Scientist: The target is a DUF1659 domain-containing protein from Oscillospiraceae. Its site combines strands, a loop and a helical surface, and the binder is an antibody Fv.

Target: MDIEYLLKKSCISLEGQAFTTYGIAAVELRSRKTQFEITDVSLDKAFVSNLVKILNSSKIEICHFSEVVTDELNK

Starting antibody: VH: QVQLVQSGAEVKKPGASVKVSCKAFGYTFTDDSIHWVRQAPGQGLEWVGWIQPQVGITNYAQKFQGRVTMTRDTSISTAYMELSRLRSDDTAVYYCARSLFIRLGGTIWGQGTMVTVSS VL: DIQMTQSPSSVSASVGDRVTIACRASESISNYLNWYQQRPGKAPQLLIYAASNRASGVPSRFSGSGSGTDFTLTINSLQPEDFATYYCQQSERHRLTFGGGTKLEIK

Predicted complex (target, then binder):
Amino acid sequence: MDIEYLLKKSCISLEGQAFTTYGIAAVELRSRKTQFEITDVSLDKAFVSNLVKILNSSKIEICHFSEVVTDELNK
Amino acid sequence: QVQLVQSGAEVKKPGASVKVSCKAFGYTFTDDSIHWVRQAPGQGLEWVGWIQPQVGITNYAQKFQGRVTMTRDTSISTAYMELSRLRSDDTAVYYCARSLFIRLGGTIWGQGTMVTVSS
Amino acid sequence: DIQMTQSPSSVSASVGDRVTIACRASESISNYLNWYQQRPGKAPQLLIYAASNRASGVPSRFSGSGSGTDFTLTINSLQPEDFATYYCQQSERHRLTFGGGTKLEIK
């Protein structure tokens, strides 16, 4: 299964205030279907974007996705 | 009614470990992050880390890296914080707090768990 | 990590007074700042989020302002229940930090 990891921007409205948070979607390339998503990883876009780069460059398998996210959060 | 209920007070010797629990009531446990915050006697608040219960991803404060482990059991809506290699300056009240997402901070707090580390 | 500096560390005031508490971040945190109130012997409670938004149930005498590095909490017409310790906390980075606290005491 060929997976690409994509930055996922979410905009959440709470009591009339808009908030932006960043997550990561694991997408199967052929079908373009999201296989798994981790939402609200961080409010820091640059951090999450770098994490997406790591996931793709290392071709991380989907079963290790959450482990890699946790490892990078804790560096 | 939304609430977080923590486990009872602990007395530990230096070098031991402690595991504090935080059980959630009145909301869908996996929807929100749980933060852990501690407060030494007479001192300010110190953030220890958070866990996102749905997938179990965690983030820890730098000073606790290697000594803290945060876990959860979604079947019983309970979060855990384990702190190892305890020392006397780990003596504090440990709070869990629910947050709607990272940016909002803790909206509902547990009652706190006193952990005393003494010889 | 981003360092949060609160001032003053304590303040004495009377019921009815207006009090201003300052919080400064070591780097820009945009508006990603929360304020907490902690009454003696109690868990903290969220007071203000995103620099200026009152949490549900918080009286209108509490207001927050600021962005970037400099933030203030203002309490108008102090009430007896407002004598507590106040903490700021940033959430701009994935690792959160608290200010040292400001204790508000009755004069």
């Amino acid at each position: 299964m060929d997976i690409e990891y994509l930055l996922k921007k979410s905009c959440i409205s709470l009591e009339g205030q808009a908030f932006t948070t960043y997550g990561i979607a694991a997408v199967e390339l052929r079908s373009r279907k999201t296989q798994f998503e981790i939402t609200d990883v961080s409010l820091d876009k640059a951090f999450v974007s770098n994490l997406v780069k790591i996931l793709n460059s290392s071709k991380i398998e989907i079963c290790h996705f959450s482990e890699v996210v946790t490892d990078e959060l804790n560096k | 009614q939304v609430q977080l209920v923590q486990s009872g007070a602990e007395v530990k010797k230096p070098g031991a470990s402690v595991k504090v629990s935080c059980k959630a009531f009145g909301y869908t446990f996996t929807d929100d992050s749980i933060h852990w915050v501690r407060q030494a006697p007479g001192q300010g608040l110190e953030w220890v880390g958070w866990i996102q219960p749905q997938v179990g991803i965690t983030n820890y404060a730098q000073k606790f890296q290697g000594r803290v482990t945060m876990t959860r059991d979604t079947s019983i809506s309970t979060a855990y914080m384990e702190l190892s290699r305890l020392r006397s300056d780990d003596t504090a009240v440990y709070y869990c707090a629910r947050s709607l997402f990272i940016r909002l901070g803790g909206t509902i707090w547990g009652q706190g768990t006193m952990v005393t580390v003494s010889s | 990590d981003i360092q949060m500096t609160q001032s003053p560390s304590s303040v004495s005031a009377s019921v009815g007074d207006r009090v201003t508490i300052a919080c400064r971040a070591s780097e820009s945190i945009s508006n990603y700042l929360n304020w907490y109130q902690q009454r003696p012997g109690k868990a903290p409670q969220l007071l203000i989020y995103a620099a200026s938004n009152r949490a549900s149930g918080v009286p209108s005498r509490f207001s927050g302002s600021g962005s970037g590095t400099d933030f203030t909490l203002t309490i108008n017409s102090l009430q007896p229940e407002d004598f507590a310790t106040y903490y700021c906390q940033q959430s701009e980075r994935h690792r959160l930090t608290f200010g040292g606290g400001t204790k508000l005491e009755i004069k």

How do they meet?

Colleague: All structures and binding effects here are computed, not measured. Numbering is sequential along each chain, and antibody residues are marked heavy or light. Heavy CDR2 lies against target Phe36, Ile38 and the helix bearing Val69 and Leu73. Heavy CDR3 meets target Leu14, Phe19, Asp40 and Leu43, while light CDR3 reaches the helix end. Each mutant is built on and compared with the best design so far, the reference.

Scientist: Is light Glu92Arg positive, negative or null for affinity?

Colleague: Null, by prediction, so the reference stays. The glutamate has no stable target contact, and arginine only grazes target Leu43 and Asp44. Light Arg93 gains a salt bridge to target Asp44, but heavy Phe101 leaves target Phe19, so the changes may cancel.

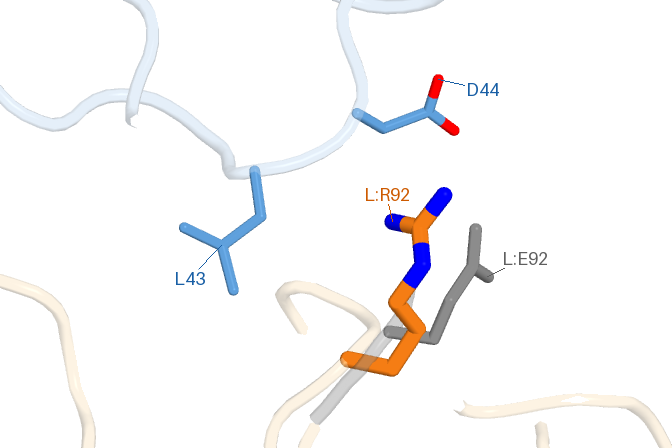
Light Glu92Arg near target Leu43 and Asp44, with the old side chain gray, the new one orange and target residues blue. The close-ups each come from a single predicted structure, whose polar contacts are dashed; the text counts only contacts that most of the models share.

Scientist: Does the antibody attach better after heavy Gln52Tyr?

Colleague: No, it is predicted to attach about as before, and glutamine stays. A hydrogen bond to the target Thr39 backbone gives way to packing against target Ile38 and Asp40. Heavy Gln54 and Asn59 gain hydrogen bonds, while heavy Leu104 loses its contact with target Leu14.

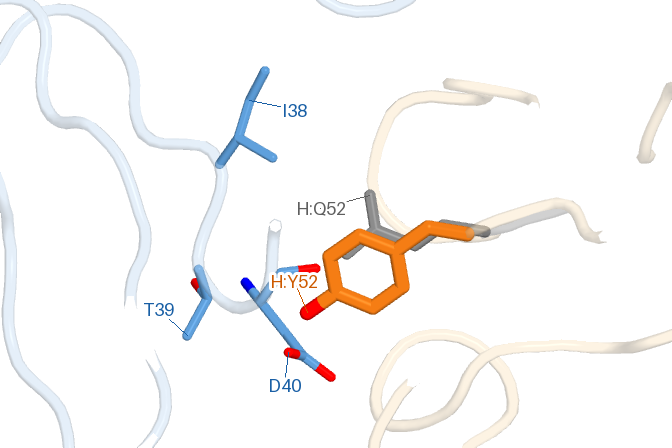
Heavy Gln52Tyr with target Ile38, Thr39 and Asp40.

Scientist: Is light Ser56Trp harmful or helpful to the complex?

Colleague: Roughly neutral in the model, and it is not kept. Both residues merely brush target Glu15, suggesting that this CDR2 position is too peripheral to use a large ring.

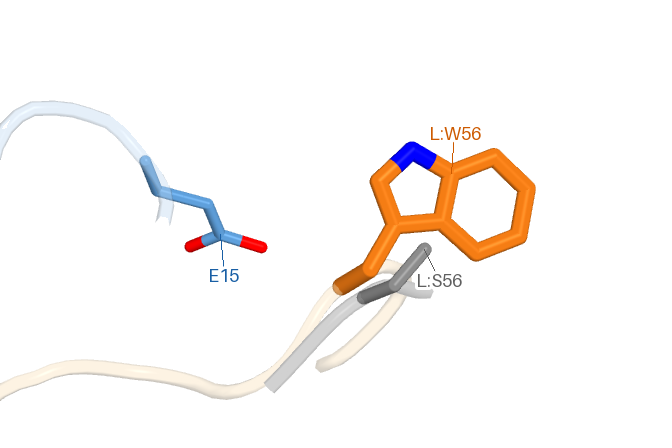
Light Ser56Trp beside target Glu15.

Scientist: How do heavy Thr58Ser and light Glu92Tyr together rate for affinity?

Colleague: Positive, by prediction, and this mutant becomes the reference. Heavy residue 58 keeps its backbone hydrogen bond to target Asn74, and light Tyr92 now skims target Leu43. Heavy Asn59 gains hydrogen bonds to target Leu73 and Asn74, and heavy Phe101 meets target Thr21. The benefit may be indirect, and neither mutation can claim it alone.

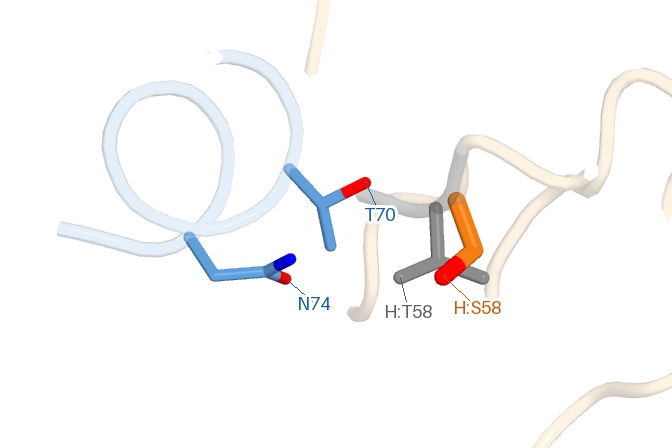
Heavy Thr58Ser with target Thr70 and Asn74.

Scientist: Does it attach better with heavy Arg103Phe and light Asn31Ser?

Colleague: Yes, it is predicted to attach far better, and both enter the reference. Heavy Arg103 rests against target Leu43, whereas phenylalanine also reaches target Leu14 and Phe19. An aromatic ring plausibly suits that hydrophobic patch better than a charge does. Light residue 31 loses a faint contact with target Gln17, heavy Asn59 loses its new hydrogen bonds, and heavy Leu100 leaves target Leu14. The two mutations' shares remain unresolved.

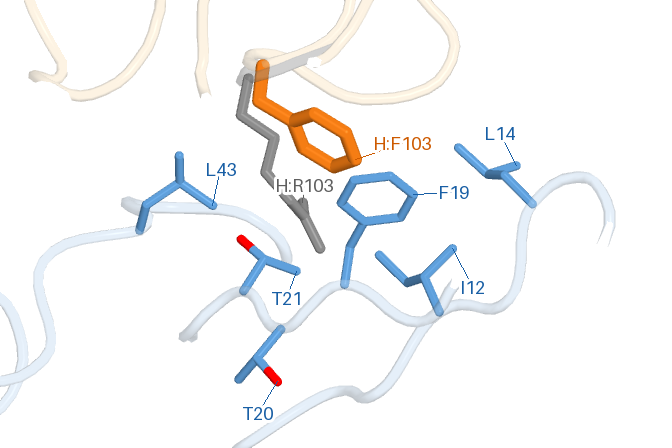
Heavy Arg103Phe among target Ile12, Leu14, Phe19 and Leu43.

Scientist: Are heavy Ile57Leu and Asn59Phe harmful or helpful?

Colleague: Very harmful in the model, so both are dropped. Heavy residue 57 keeps target Val69 but trades Ile38 and Ser66 for Val41. Heavy residue 59 moves from target Leu73 to Val41 and Phe47. Target Leu73 also loses its packing with heavy Trp50 and its hydrogen bond with light His94. The new shapes seem to disturb the fit along the helix.

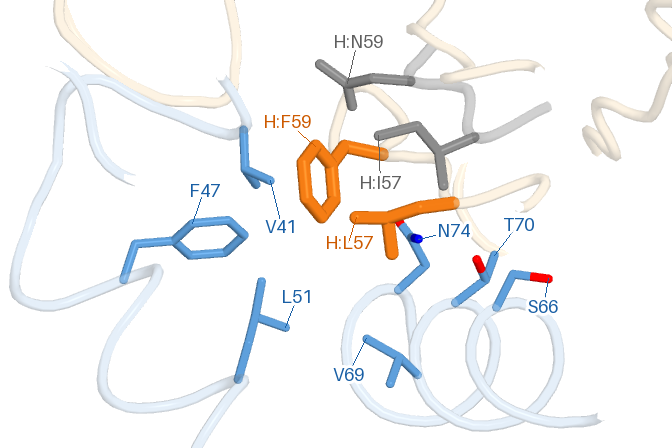
Heavy Ile57Leu and Asn59Phe with target Val41, Phe47, Ser66 and Val69.

Scientist: Rate heavy Gly56Val with heavy Asn59Tyr for affinity.

Colleague: Negative, by prediction, and neither is kept. Valine, like glycine, only grazes target Thr70. Tyrosine preserves the asparagine's contact with target Leu73, but heavy Trp50 loses its own. The larger residue may crowd its neighbor, outweighing a new backbone hydrogen bond from heavy Val55 to target Ser66.

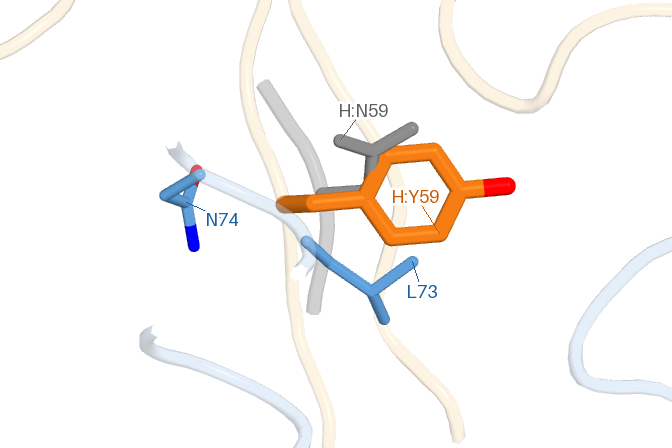
Heavy Asn59Tyr beside target Leu73 and Asn74.

Scientist: Does heavy Leu104Val make it attach better?

Colleague: No, predicted attachment is about as before, and leucine stays. The shorter valine hardly reaches target Leu14, where leucine packs, so that contact appears to contribute little.

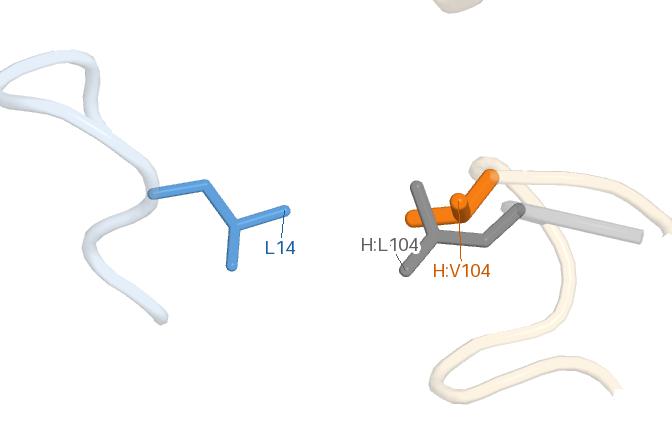
Heavy Leu104Val beside target Leu14.

Scientist: Do heavy Val55Trp and Phe101Ile harm or help?

Colleague: They harm the modelled complex and are discarded. Tryptophan adds target Glu37 to valine's contacts with Phe36 and Ile38. Heavy Phe101 lies against target Ile12 and Asp40 in this reference, and isoleucine retains only Ile12. Heavy Ser58 also loses a backbone hydrogen bond to target Thr70. Either mutation could be responsible.

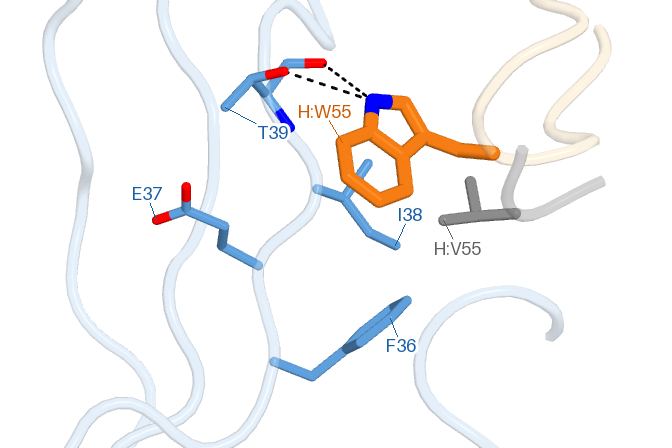
Heavy Val55Trp with target Phe36, Glu37, Ile38 and Thr39.

Scientist: How does heavy Gln52Tyr rate on the present reference?

Colleague: Negative for predicted affinity, so glutamine stays. The hydrogen bond to the target Thr39 backbone again disappears, but tyrosine now packs only against target Ile38. Heavy Val55 and Ile57 reach target Phe65, yet the neighboring hydrogen bonds gained earlier do not appear. That may be why a once neutral mutation now carries a cost.

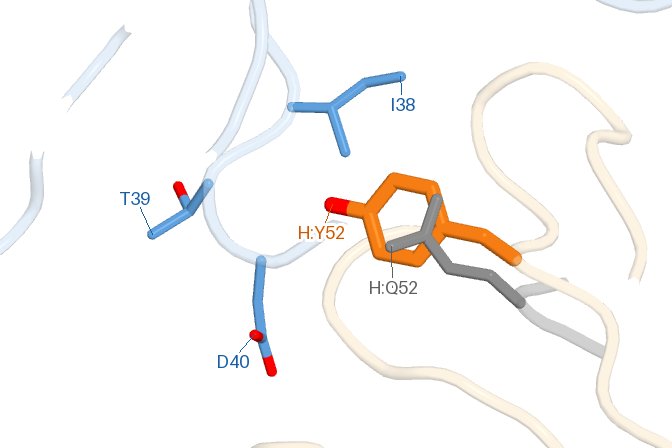
Heavy Gln52Tyr near target Ile38, Thr39 and Asp40.

Scientist: Is attachment better after heavy Phe101Arg and Phe103Tyr?

Colleague: No, it is predicted to be weaker, and the reference stands. Arginine keeps the old packing and adds a salt bridge to target Asp40, but heavy Ile102 loses its backbone hydrogen bond and packing there. Tyrosine leaves target Leu14 and Phe19, bonding to the Val41 backbone and resting against Ser42 and Leu43. Satisfying its hydroxyl may draw the ring off the hydrophobic patch.

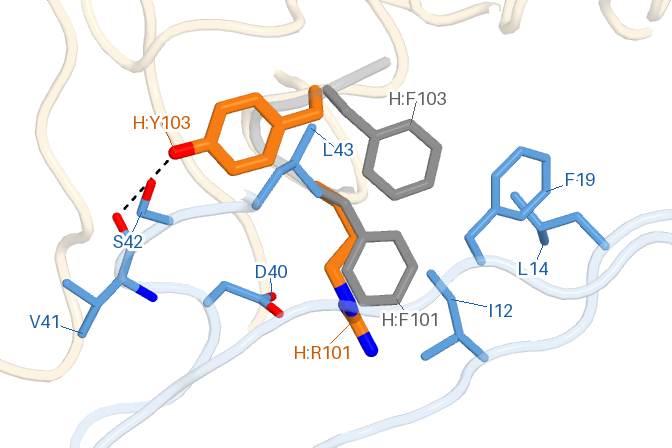
Heavy Phe101Arg and Phe103Tyr with target Leu14, Phe19, Asp40, Val41 and Leu43.

Scientist: Is light Arg93Tyr harmful or helpful?

Colleague: Neither, in the model, and arginine stays. Its salt bridge to target Asp44 vanishes, and tyrosine finds no lasting contact. The bridge seems dispensable, perhaps because water competes for both charges.

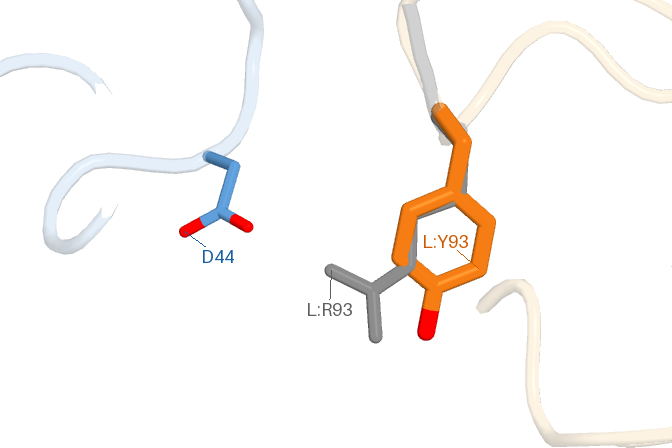
Light Arg93Tyr near target Asp44.

Scientist: Is heavy Phe101Ser positive, negative or null?

Colleague: Negative for predicted affinity, so it is dropped. Packing against target Ile12 and Asp40 is replaced by a hydrogen bond to Asp40. Heavy Asn59 and Leu100 regain contacts, but apparently these do not make up for the ring's nonpolar surface.

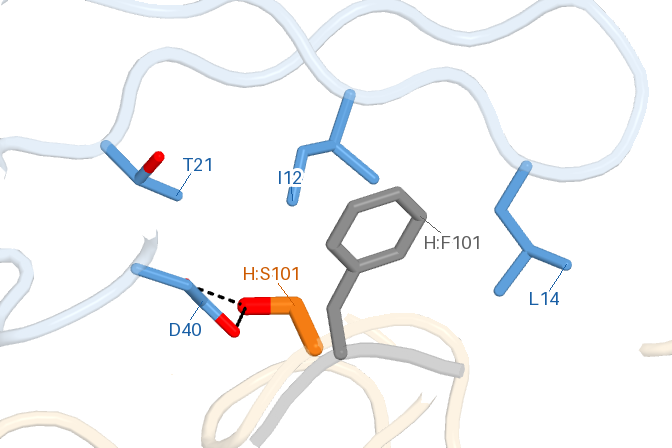
Heavy Phe101Ser with target Ile12, Leu14, Thr21 and Asp40.

Scientist: Does it attach better with heavy Ile57Ser and Phe101Val?

Colleague: No, it is predicted to attach far less well, and neither is kept. Isoleucine nestles against target Ile38, Ser66 and Val69, which serine scarcely reaches. Valine retains phenylalanine's partners, target Ile12 and Asp40. Lost packing at heavy position 57 is a plausible cause, though the smaller valine may also contribute.

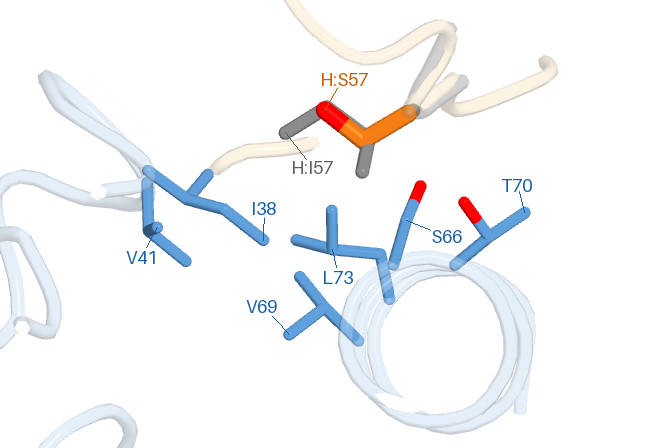
Heavy Ile57Ser among target Ile38, Ser66, Val69 and Thr70.

Scientist: Does heavy Phe103Met harm or help?

Colleague: It harms the modelled complex, so phenylalanine stays. Methionine holds target Phe19 and Leu43 but loses Leu14. This single mutation suggests that hydrophobicity alone is insufficient and that a broad, rigid ring spans the patch better.

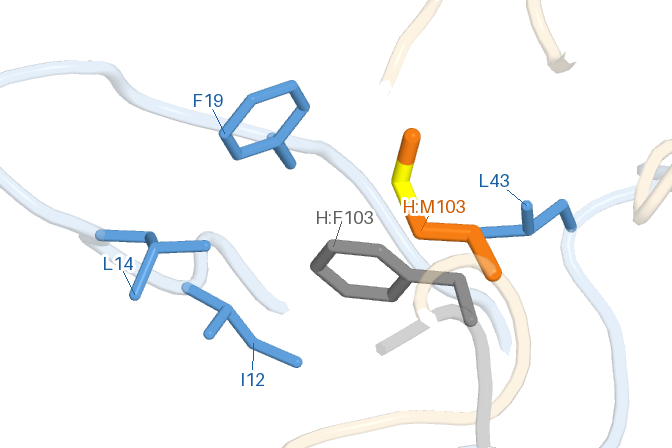
Heavy Phe103Met with target Ile12, Leu14, Phe19 and Leu43.

Scientist: Rate heavy Ile57His with heavy Ile102Tyr.

Colleague: Null for predicted affinity, leaving the reference unchanged. Histidine keeps target Ile38 and Val69, swaps Ser66 for Val41, and bonds to the Thr39 and Asp40 backbone. Tyrosine preserves the backbone bond to target Asp40, shifts its packing to Ser42 and Leu43, and bonds to the Leu43 backbone. Light Arg93, His94 and Arg95 lose polar contacts, possibly offsetting these gains.

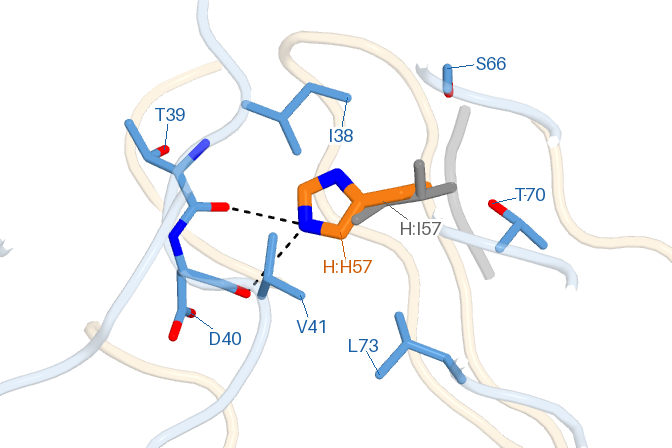
Heavy Ile57His with target Ile38, Thr39, Asp40 and Val41.

Scientist: Does it attach better after heavy Gly56Tyr?

Colleague: Yes, it is predicted to attach better, and this mutant becomes the reference. Glycine brushes target Thr70, and tyrosine only brushes Ser66 and Thr70, so direct contacts explain little. Heavy Val55 gains a backbone hydrogen bond to target Ser66, and light Tyr92 packs against target Asp44. The effect may be indirect, although that same bond also appears in poorer mutants.

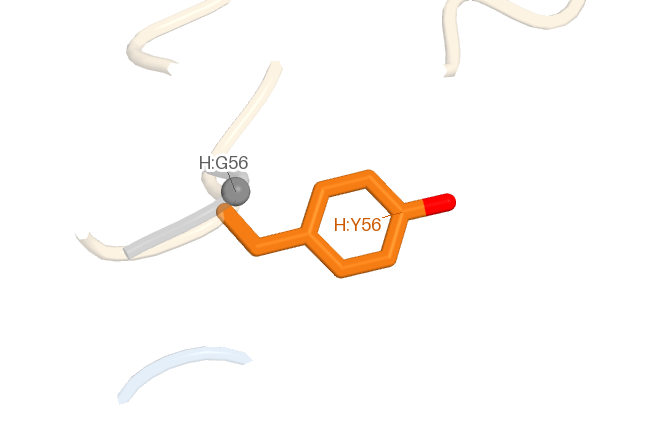
Heavy Gly56Tyr, with no target residue close enough to be drawn.

Scientist: Are heavy Asn59Met and Leu104Trp harmful or helpful?

Colleague: Very harmful in the model, and both are dropped. Methionine keeps target Leu73 and adds Asn74, while tryptophan trades a faint contact with target Leu14 for packing against Phe19. However, heavy Gln52 loses its hydrogen bonds to the target Thr39 and Asp40 backbone, and heavy Tyr60 stops packing against target Asn74. The added bulk may unseat heavy CDR2.

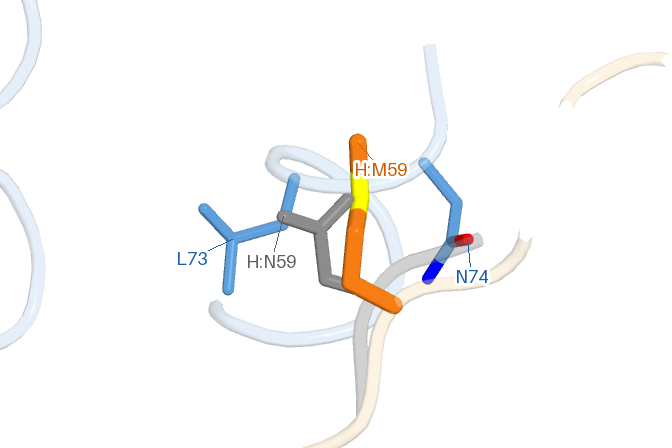
Heavy Asn59Met beside target Leu73 and Asn74.

Scientist: Which design is best overall?

Colleague: The one carrying heavy Gly56Tyr, Thr58Ser and Arg103Phe with light Asn31Ser and Glu92Tyr. It is predicted to bind far better than the starting antibody, and its interface is modelled with confidence.

Final antibody: VH: QVQLVQSGAEVKKPGASVKVSCKAFGYTFTDDSIHWVRQAPGQGLEWVGWIQPQVYISNYAQKFQGRVTMTRDTSISTAYMELSRLRSDDTAVYYCARSLFIFLGGTIWGQGTMVTVSS VL: DIQMTQSPSSVSASVGDRVTIACRASESISSYLNWYQQRPGKAPQLLIYAASNRASGVPSRFSGSGSGTDFTLTINSLQPEDFATYYCQQSYRHRLTFGGGTKLEIK

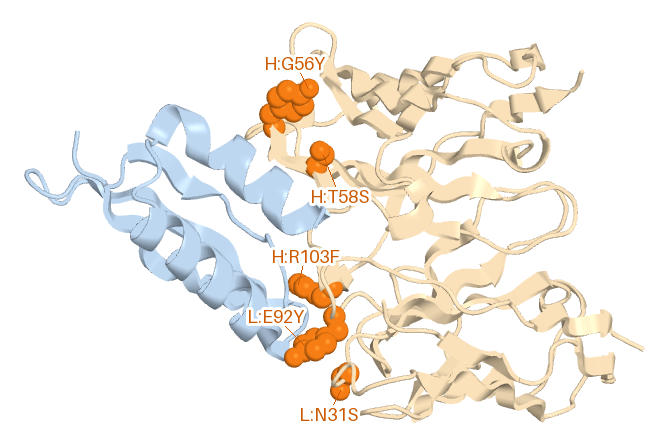
The whole final complex, with the target pale blue, the antibody pale orange and side chains that differ from the start as orange spheres.

Scientist: What does this target want from a binder?

Colleague: The predictions favor well-fitted nonpolar side chains on two patches. Heavy Phe103 spans target Ile12, Leu14, Phe19 and Leu43, with heavy Phe101 alongside on target Ile12. Heavy Val55 and Ile57 cover target Phe36, Ile38, Ser66 and Val69, though heavy His57 is tolerated together with heavy Tyr102.

Between the patches, the heavy Gln52 side chain and heavy Ile102 backbone hydrogen-bond to the target loop around Asp40. Heavy Trp50, Ser58, Asn59 and Tyr60, with light His94 and Arg95, hold the helix end at target Leu73 and Asn74. Tyrosine is favored at heavy position 56 despite little direct contact, while light positions 56 and 93 appear permissive.

The predictions disfavor replacing either heavy CDR3 phenylalanine. They also caution against serine or leucine at heavy position 57 and bulk at heavy position 59, although that evidence comes only from paired mutations. An extra hydrogen bond or salt bridge is a poor bet here when it costs existing hydrophobic packing.